Researcher: The target is a bacterial D-xylose 1-dehydrogenase: MNRVKDKVALVTGAALGLGRAAALMLAAEGARVAVTDMNEVEGAAVVDAIMNAGGEAIFFKHDVASAEDWSRVVASTVRRFGGLDILVNNAGVALSANIEATTLEQWRWLMSINLDGVFIGIREAVAVVKARGGSVINLSSIEGLIGDPNLAAYNASKGGVRILTKSAALHCAKAGYKIRVNSIHPGYIWTPMVENFLKAQADPAAAKAATEALHPLGHLGEPDDIAFGVLYLASDESKFITGAELVIDGGYTAQ

The starting minibinder is: MKMGVELSTSKKTGSKVLIVKDLDEDPNNPDGIIYIVVNLKGKFRVISADPVKSFDTVEDLKKFIEEDEKLKAAQQQSADLFLELWQ

Structure prediction before any mutation:
Amino acid sequence: MNRVKDKVALVTGAALGLGRAAALMLAAEGARVAVTDMNEVEGAAVVDAIMNAGGEAIFFKHDVASAEDWSRVVASTVRRFGGLDILVNNAGVALSANIEATTLEQWRWLMSINLDGVFIGIREAVAVVKARGGSVINLSSIEGLIGDPNLAAYNASKGGVRILTKSAALHCAKAGYKIRVNSIHPGYIWTPMVENFLKAQADPAAAKAATEALHPLGHLGEPDDIAFGVLYLASDESKFITGAELVIDGGYTAQ
Amino acid sequence: MKMGVELSTSKKTGSKVLIVKDLDEDPNNPDGIIYIVVNLKGKFRVISADPVKSFDTVEDLKKFIEEDEKLKAAQQQSADLFLELWQ
Repeated sequence: MNRVKDKVALVTGAALGLGRAAALMLAAEGARVAVTDMNEVEGAAVVDAIMNAGGEAIFFKHDVASAEDWSRVVASTVRRFGGLDILVNNAGVALSANIEATTLEQWRWLMSINLDGVFIGIREAVAVVKARGGSVINLSSIEGLIGDPNLAAYNASKGGVRILTKSAALHCAKAGYKIRVNSIHPGYIWTPMVENFLKAQADPAAAKAATEALHPLGHLGEPDDIAFGVLYLASDESKFITGAELVIDGGYTAQ
Repeated sequence: MKMGVELSTSKKTGSKVLIVKDLDEDPNNPDGIIYIVVNLKGKFRVISADPVKSFDTVEDLKKFIEEDEKLKAAQQQSADLFLELWQ
């Protein structure tokens, strides 16, 4: 298929879950991939899997809340692969806490990763990509579109990602940079993050069934359901799409 | 040369992953990671190499290790972990 042939992609949070699926799919479609994560073991395993499938990748340990880490990782990607064309801002954390229960420390921690990390990543990517153009894909959530009383900080961060995406997209267009910036809004996808969330419930099987029922298609998504959206937005097929929201949620927010 | 060596198994793939760190400070490598070696079902990769190096046998990997002073030092300091890497 080669839908992103010879493009250079950097994927954050790429060791597991949606980031892993995105990294694998971009590589399978011809990209050279910088797999970045705090998890060295699973990150290395993703690179090995890409290489076993005939692709090209490298691993960088990456704390997305650190501007110093971003600078190093972007420079190293450019040095290794000769440029940067695709940024997937996927790294994120979840916190189940309502507006009264969320501490300022928890808020700052979550915001530093979910929102600051995306902001720093966009800024670093634009500096490198603006001469040739490219695509920035930010993982938001259905929780960036609708509220949940038990997800105060998460809602704020993912809503922030959604609107920041539009600001960055409009700036790049006005500046004449050939950089598109879009957000993806997953429903509940079967990942380690969601699995851990459900396991923390009093009755995990009942919680899973209830969560599945919130999606009109009747089940949780799979990581590849999101990875295809990432691939589309990364490819030239989406060349007229910027500042947009791609909702991949099994009908969750349509109702 | 003081080398830190850790060996773990990927839960996603079953790959054995050996991580070698230079425990002396290096401002250009703040994580200290100098090598990541992966084994999945007898296929070895040095992920950190530029380019990534692949080896189909443990004998070929051992030749690569012996030609690299830091990897050789790491093996000498943690021989049991390297033995576990290639079983």

Modeller: Every structure and outcome here is a model's prediction, not a measurement.

Researcher: Is the K12T and R45Y mutant a stronger binder? The binder's K12 rests against the target's L16 and R20. Its R45 forms a salt bridge with the target's D48, touches M51 and hydrogen-bonds to N52.

Modeller: No, it is predicted to be far weaker, with no reliable pose. Tyrosine cannot replace arginine's charge pairing, though either mutation could be responsible.

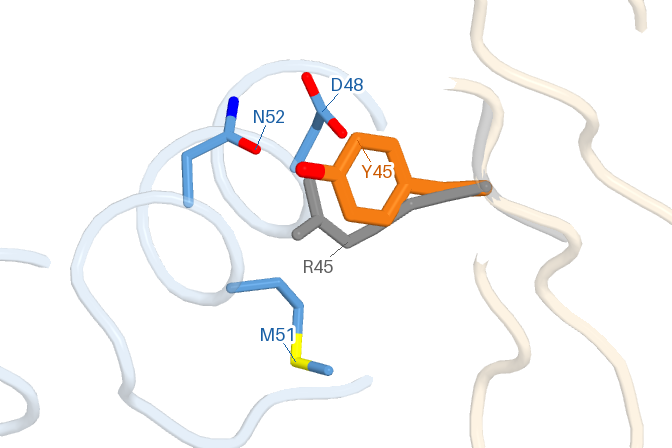
R45Y overlaid on the earlier pose, with the old side chain gray, the new one orange and the target's D48, M51 and N52 blue. These views use one predicted model apiece and draw its polar contacts as dashes; the description keeps to bonds found in a majority of the models.

Researcher: Assess S8Y with K21T. S8 touches the target's V41, while K21 pairs with the target's E40 near its like-charged K61.

Modeller: Likely to lose much of its predicted affinity. No convincing complex forms. Crowding by tyrosine or the lost salt bridge might explain it.

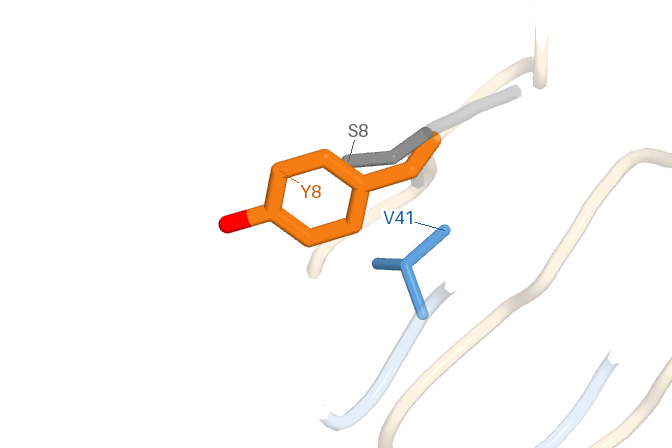
S8Y overlaid on the earlier pose, beside the target's V41.

Researcher: Would S15K with R45P be a step backward? S15 grazes the target's D48, which R45 holds alongside M51 and N52.

Modeller: Yes, modelled binding worsens sharply, and the pose becomes uncertain. Proline removes the charge and may disrupt the binder's fourth strand, but S15K could contribute too.

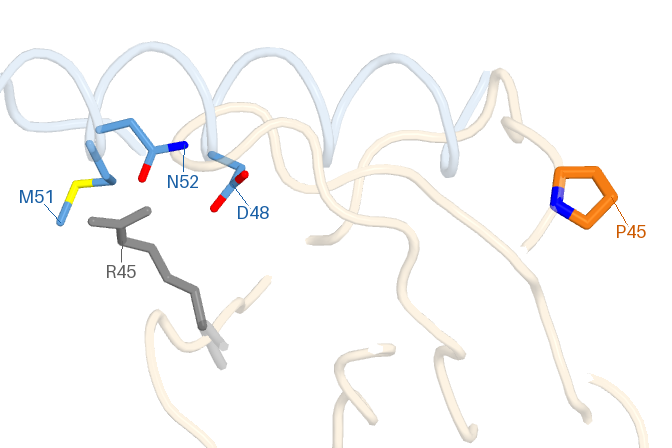
R45P overlaid on the earlier pose, near the target's D48, M51 and N52.

Researcher: Would D31G loosen the grip? This loop aspartate touches the target's K61 and forms a salt bridge with its R72.

Modeller: Yes, the predicted grip loosens. Glycine keeps no steady contact, suggesting that an acid suits this basic patch.

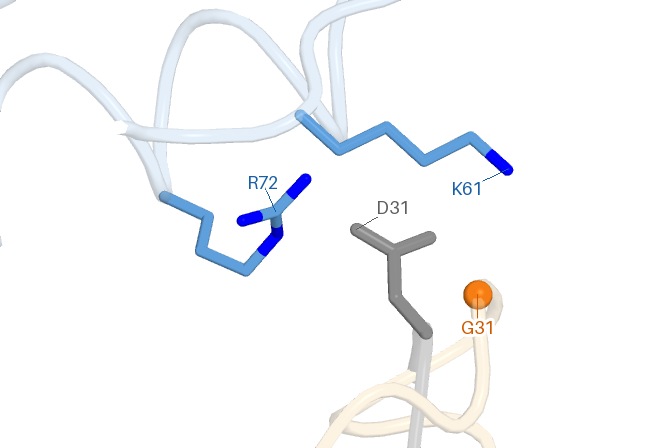
D31G near the target's K61 and R72.

Researcher: Does L83E lose or gain affinity? L83, in the binder's third helix, has no lasting target contact.

Modeller: It gains predicted affinity and becomes the template, the design that further mutations build on. E83 stays off the target too, and K12 loses contact with the target's L16. The contacts don't explain the gain.

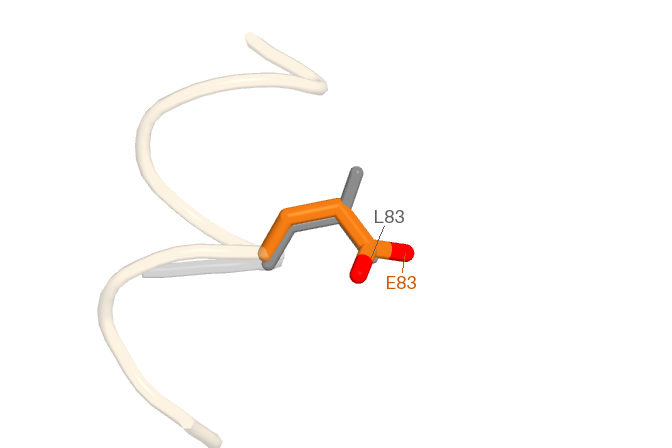
L83E, with no target residue close enough to draw.

Researcher: What is your verdict on A49L? This loop alanine just brushes the target's R80.

Modeller: Neutral; computed binding is about flat, so the template keeps alanine. Leucine also only brushes R80, so its bulk apparently adds little.

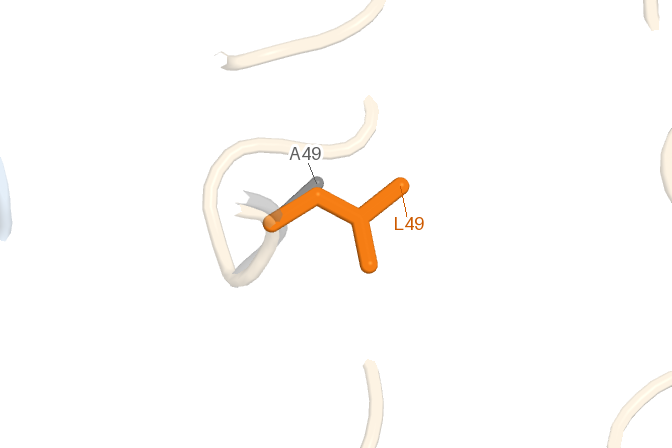
A49L, with no target residue near enough to show.

Researcher: Is the I19L mutant stronger? I19, on the binder's second strand, lies against the target's E40.

Modeller: No, it is predicted to be much weaker, without a dependable pose. Isoleucine branches close to the backbone, which may suit both the strand and this fit better than leucine's shape.

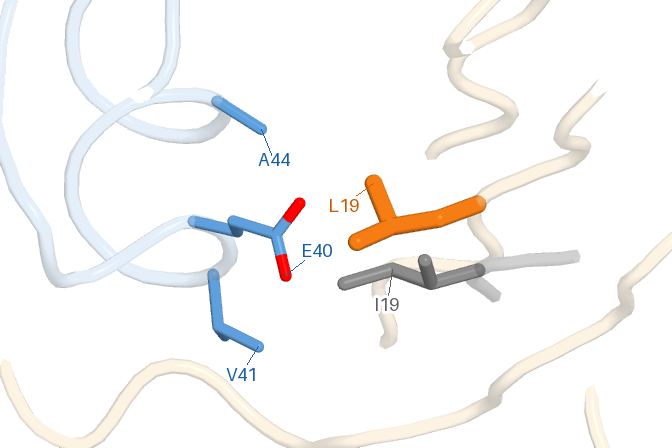
I19L beside the target's E40, V41 and A44.

Researcher: Assess K12T alone. In the template, K12 lies against the target's R20, positive beside positive.

Modeller: Likely to gain affinity in the model, and it becomes the template. T12 still touches R20 and adds a hydrogen bond to the target's E42. That bond and relief from repulsion probably both help, which points to R45Y as the problem in the earlier pair.

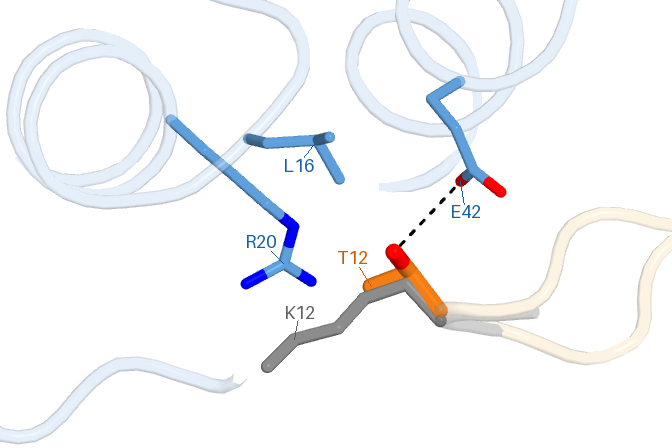
K12T among the target's L16, R20 and E42.

Researcher: Would K21D be a step backward? K21 still pairs with the target's E40, close to its K61.

Modeller: Yes, predicted binding worsens greatly, leaving no trustworthy pose. Aspartate might complement K61, but repulsion from E40 probably outweighs that.

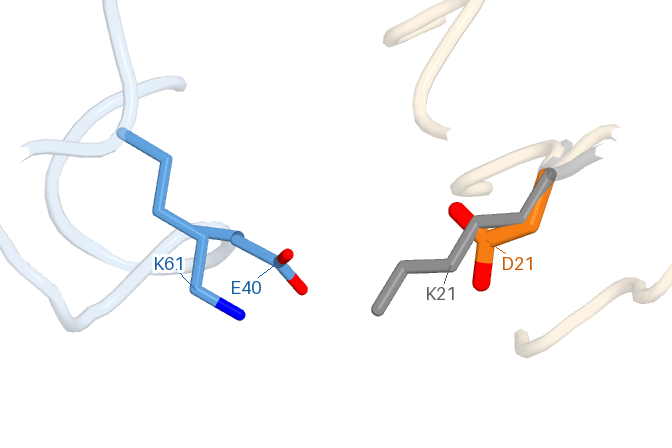
K21D overlaid on the earlier pose, near the target's E40 and K61.

Researcher: Would V38E lose grip? V38, on the binder's third strand, sits against the target's D48.

Modeller: Yes, the modelled grip loosens drastically, and no clear pose emerges. Placing an acid beside D48 is the likely cost.

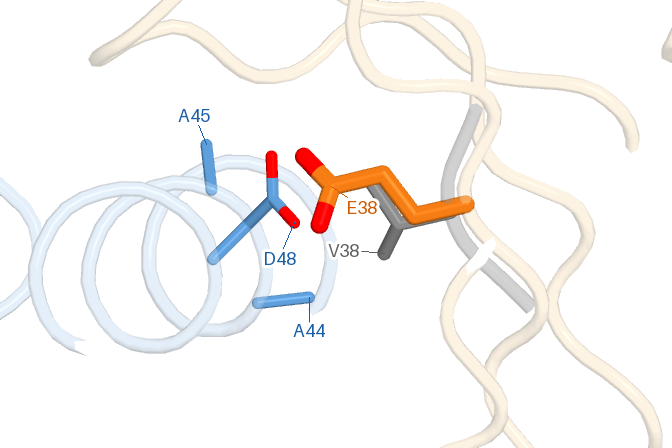
V38E overlaid on the earlier pose, by the target's A44, A45 and D48.

Researcher: Does P51S lose or gain affinity? P51, on the binder's fifth strand, grazes the target's R80.

Modeller: It gains predicted affinity and is carried forward. Serine only skims the target's I58 and R80, but the binder's V38 now reaches A44, its V52 reaches I58, and its D50 makes a backbone hydrogen bond with R80. The binder's K21 and D31 lose their salt bridges. Removing proline may let the strand settle better.

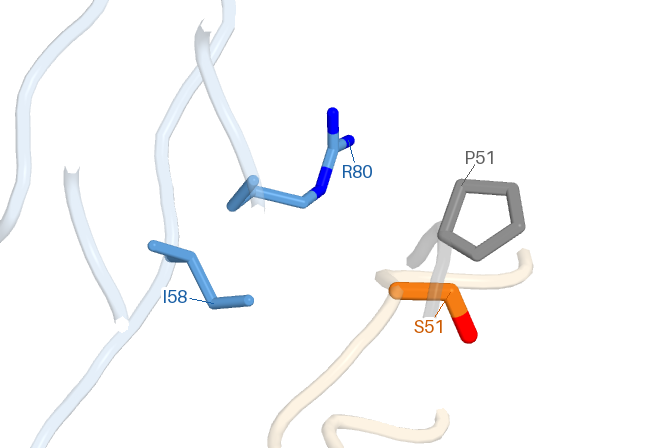
P51S near the target's I58 and R80.

Researcher: What is your verdict on N28R? This loop asparagine lightly touches the target's R72.

Modeller: Strongly unfavourable; computed binding drops and the pose is unresolved. Repulsion between the two arginines is a plausible cause.

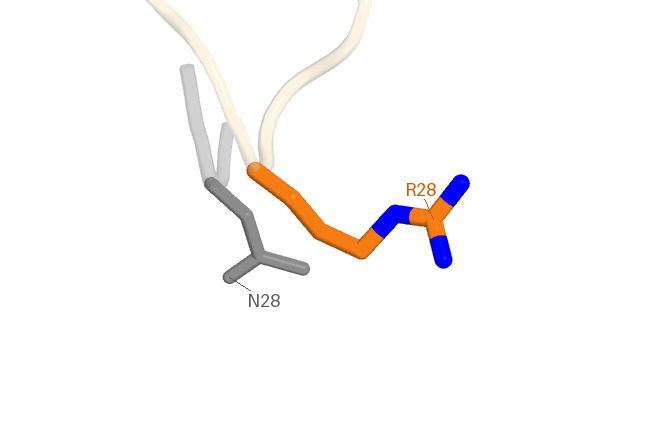
N28R overlaid on the earlier pose, with no target residue close enough to draw.

Researcher: Is P30L with S54Y stronger? The loop residue P30 rests on the target's R72, and S54, on the fifth strand, brushes its M51.

Modeller: No, it is predicted to be far weaker. L30 touches the target's F60, R72, V73 and S76, while Y54 only skims M51 and N52. The pose shifts, restoring the binder's K21 salt bridge but bringing its E6 near the target's E40 and breaking packing on A44, M51 and F59. That trade seems costly, though neither mutation can be singled out.

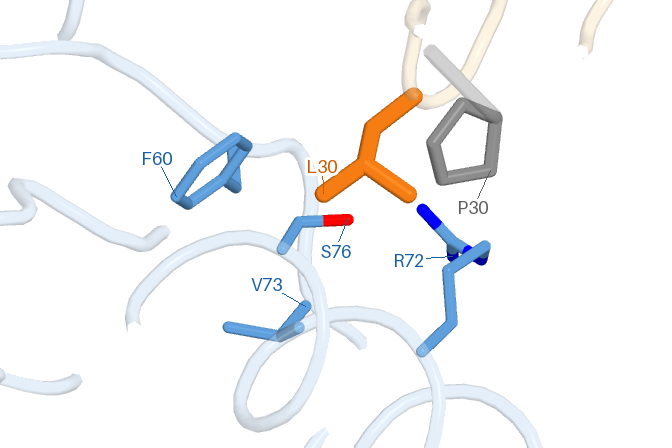
P30L with the old binder overlaid on the new pose, by the target's F60, R72, V73 and S76.

Researcher: Assess D50E. This loop aspartate has a salt bridge to the target's R79 and a backbone hydrogen bond with its R80.

Modeller: Likely neither gain nor loss; predicted affinity holds, and the template keeps D50. Glutamate retains only the backbone bond, so the salt bridge seems dispensable.

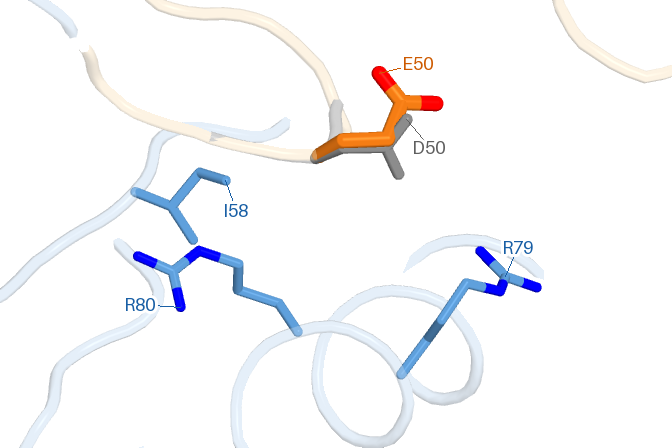
D50E near the target's I58, R79 and R80.

Researcher: Would S15K alone be a step backward? S15, on the second strand, now grazes the target's A45.

Modeller: Yes, modelled binding worsens severely. K15 forms a salt bridge with the target's D48, but the binder's R45 stops packing on D48 and its V38 leaves A44. Lysine may be competing with R45 for the same partner.

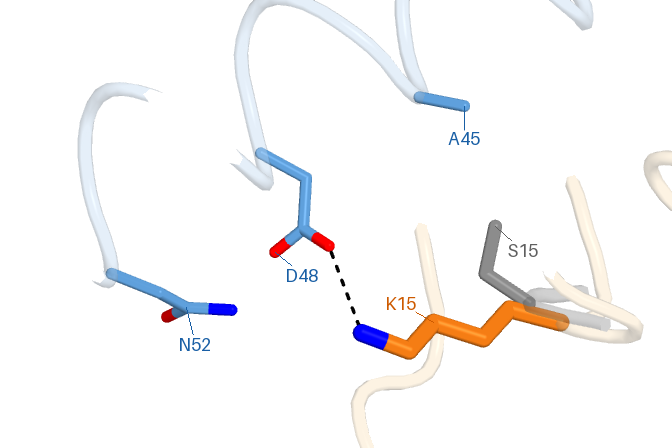
S15K beside the target's A45, D48 and N52.

Researcher: Would V38R with S51A lose grip? V38 sits against the target's A44 and D48, and S51 skims its I58 and R80.

Modeller: No, the predicted grip tightens, and both mutations are kept. R38 has no steady target contact, and A51 skims the same residues as serine. The binder's Y35 now hydrogen-bonds to the target's E40 and packs on E40 and A44, while the binder's D31, I33 and I36 lose contact with K61, E40 and F59, respectively. The third strand seems to present different side chains, but neither mutation can be credited alone.

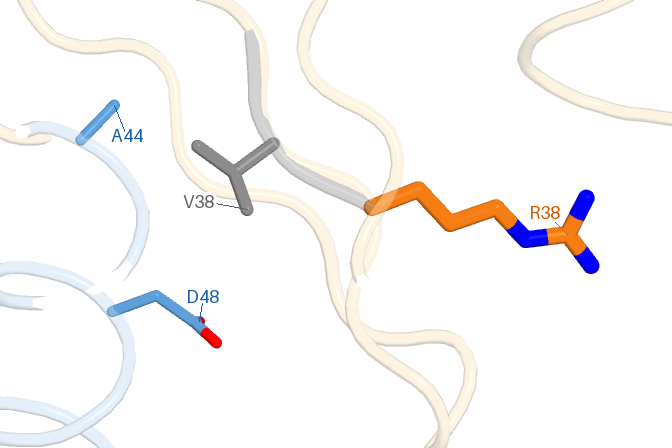
V38R near the target's A44 and D48.

Researcher: Which design is best overall?

Modeller: That last mutant, carrying K12T, V38R, P51A and L83E relative to the start. It is predicted to bind far better, with a confidently modelled interface: MKMGVELSTSKTTGSKVLIVKDLDEDPNNPDGIIYIVRNLKGKFRVISADAVKSFDTVEDLKKFIEEDEKLKAAQQQSADLFEELWQ

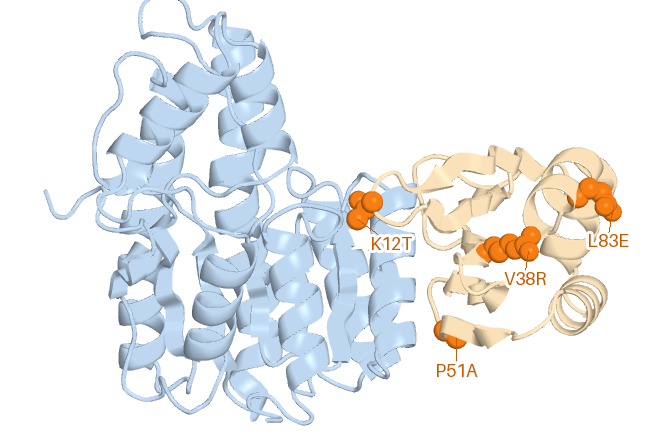
The final complex, with the target pale blue, the binder pale orange and the changed side chains as orange spheres.

Researcher: What does this target want from a binder?

Modeller: The predictions favour strands laid against the target's helix from E40 to N52. The binder's V17, I19, V37, I47 and V52 supply branched hydrophobic side chains against the target's E40, V41, A44, V47, M51 and I58. Polar partners surround them: the binder's Y35 for E40, S10 and T12 for E42, and R45 and N39 for D48 and N52. An acid at binder position 31 suits the target's R72, and either acid serves at 50.

On the binder, the predictions favour keeping position 15 small, 19 as isoleucine and 51 free of proline. They disfavour acids at 21 and 38, and positive charges at 12 and 28 near the target's arginines. An added salt bridge or a larger contact patch appears to be a poor bargain when it disturbs the central packing.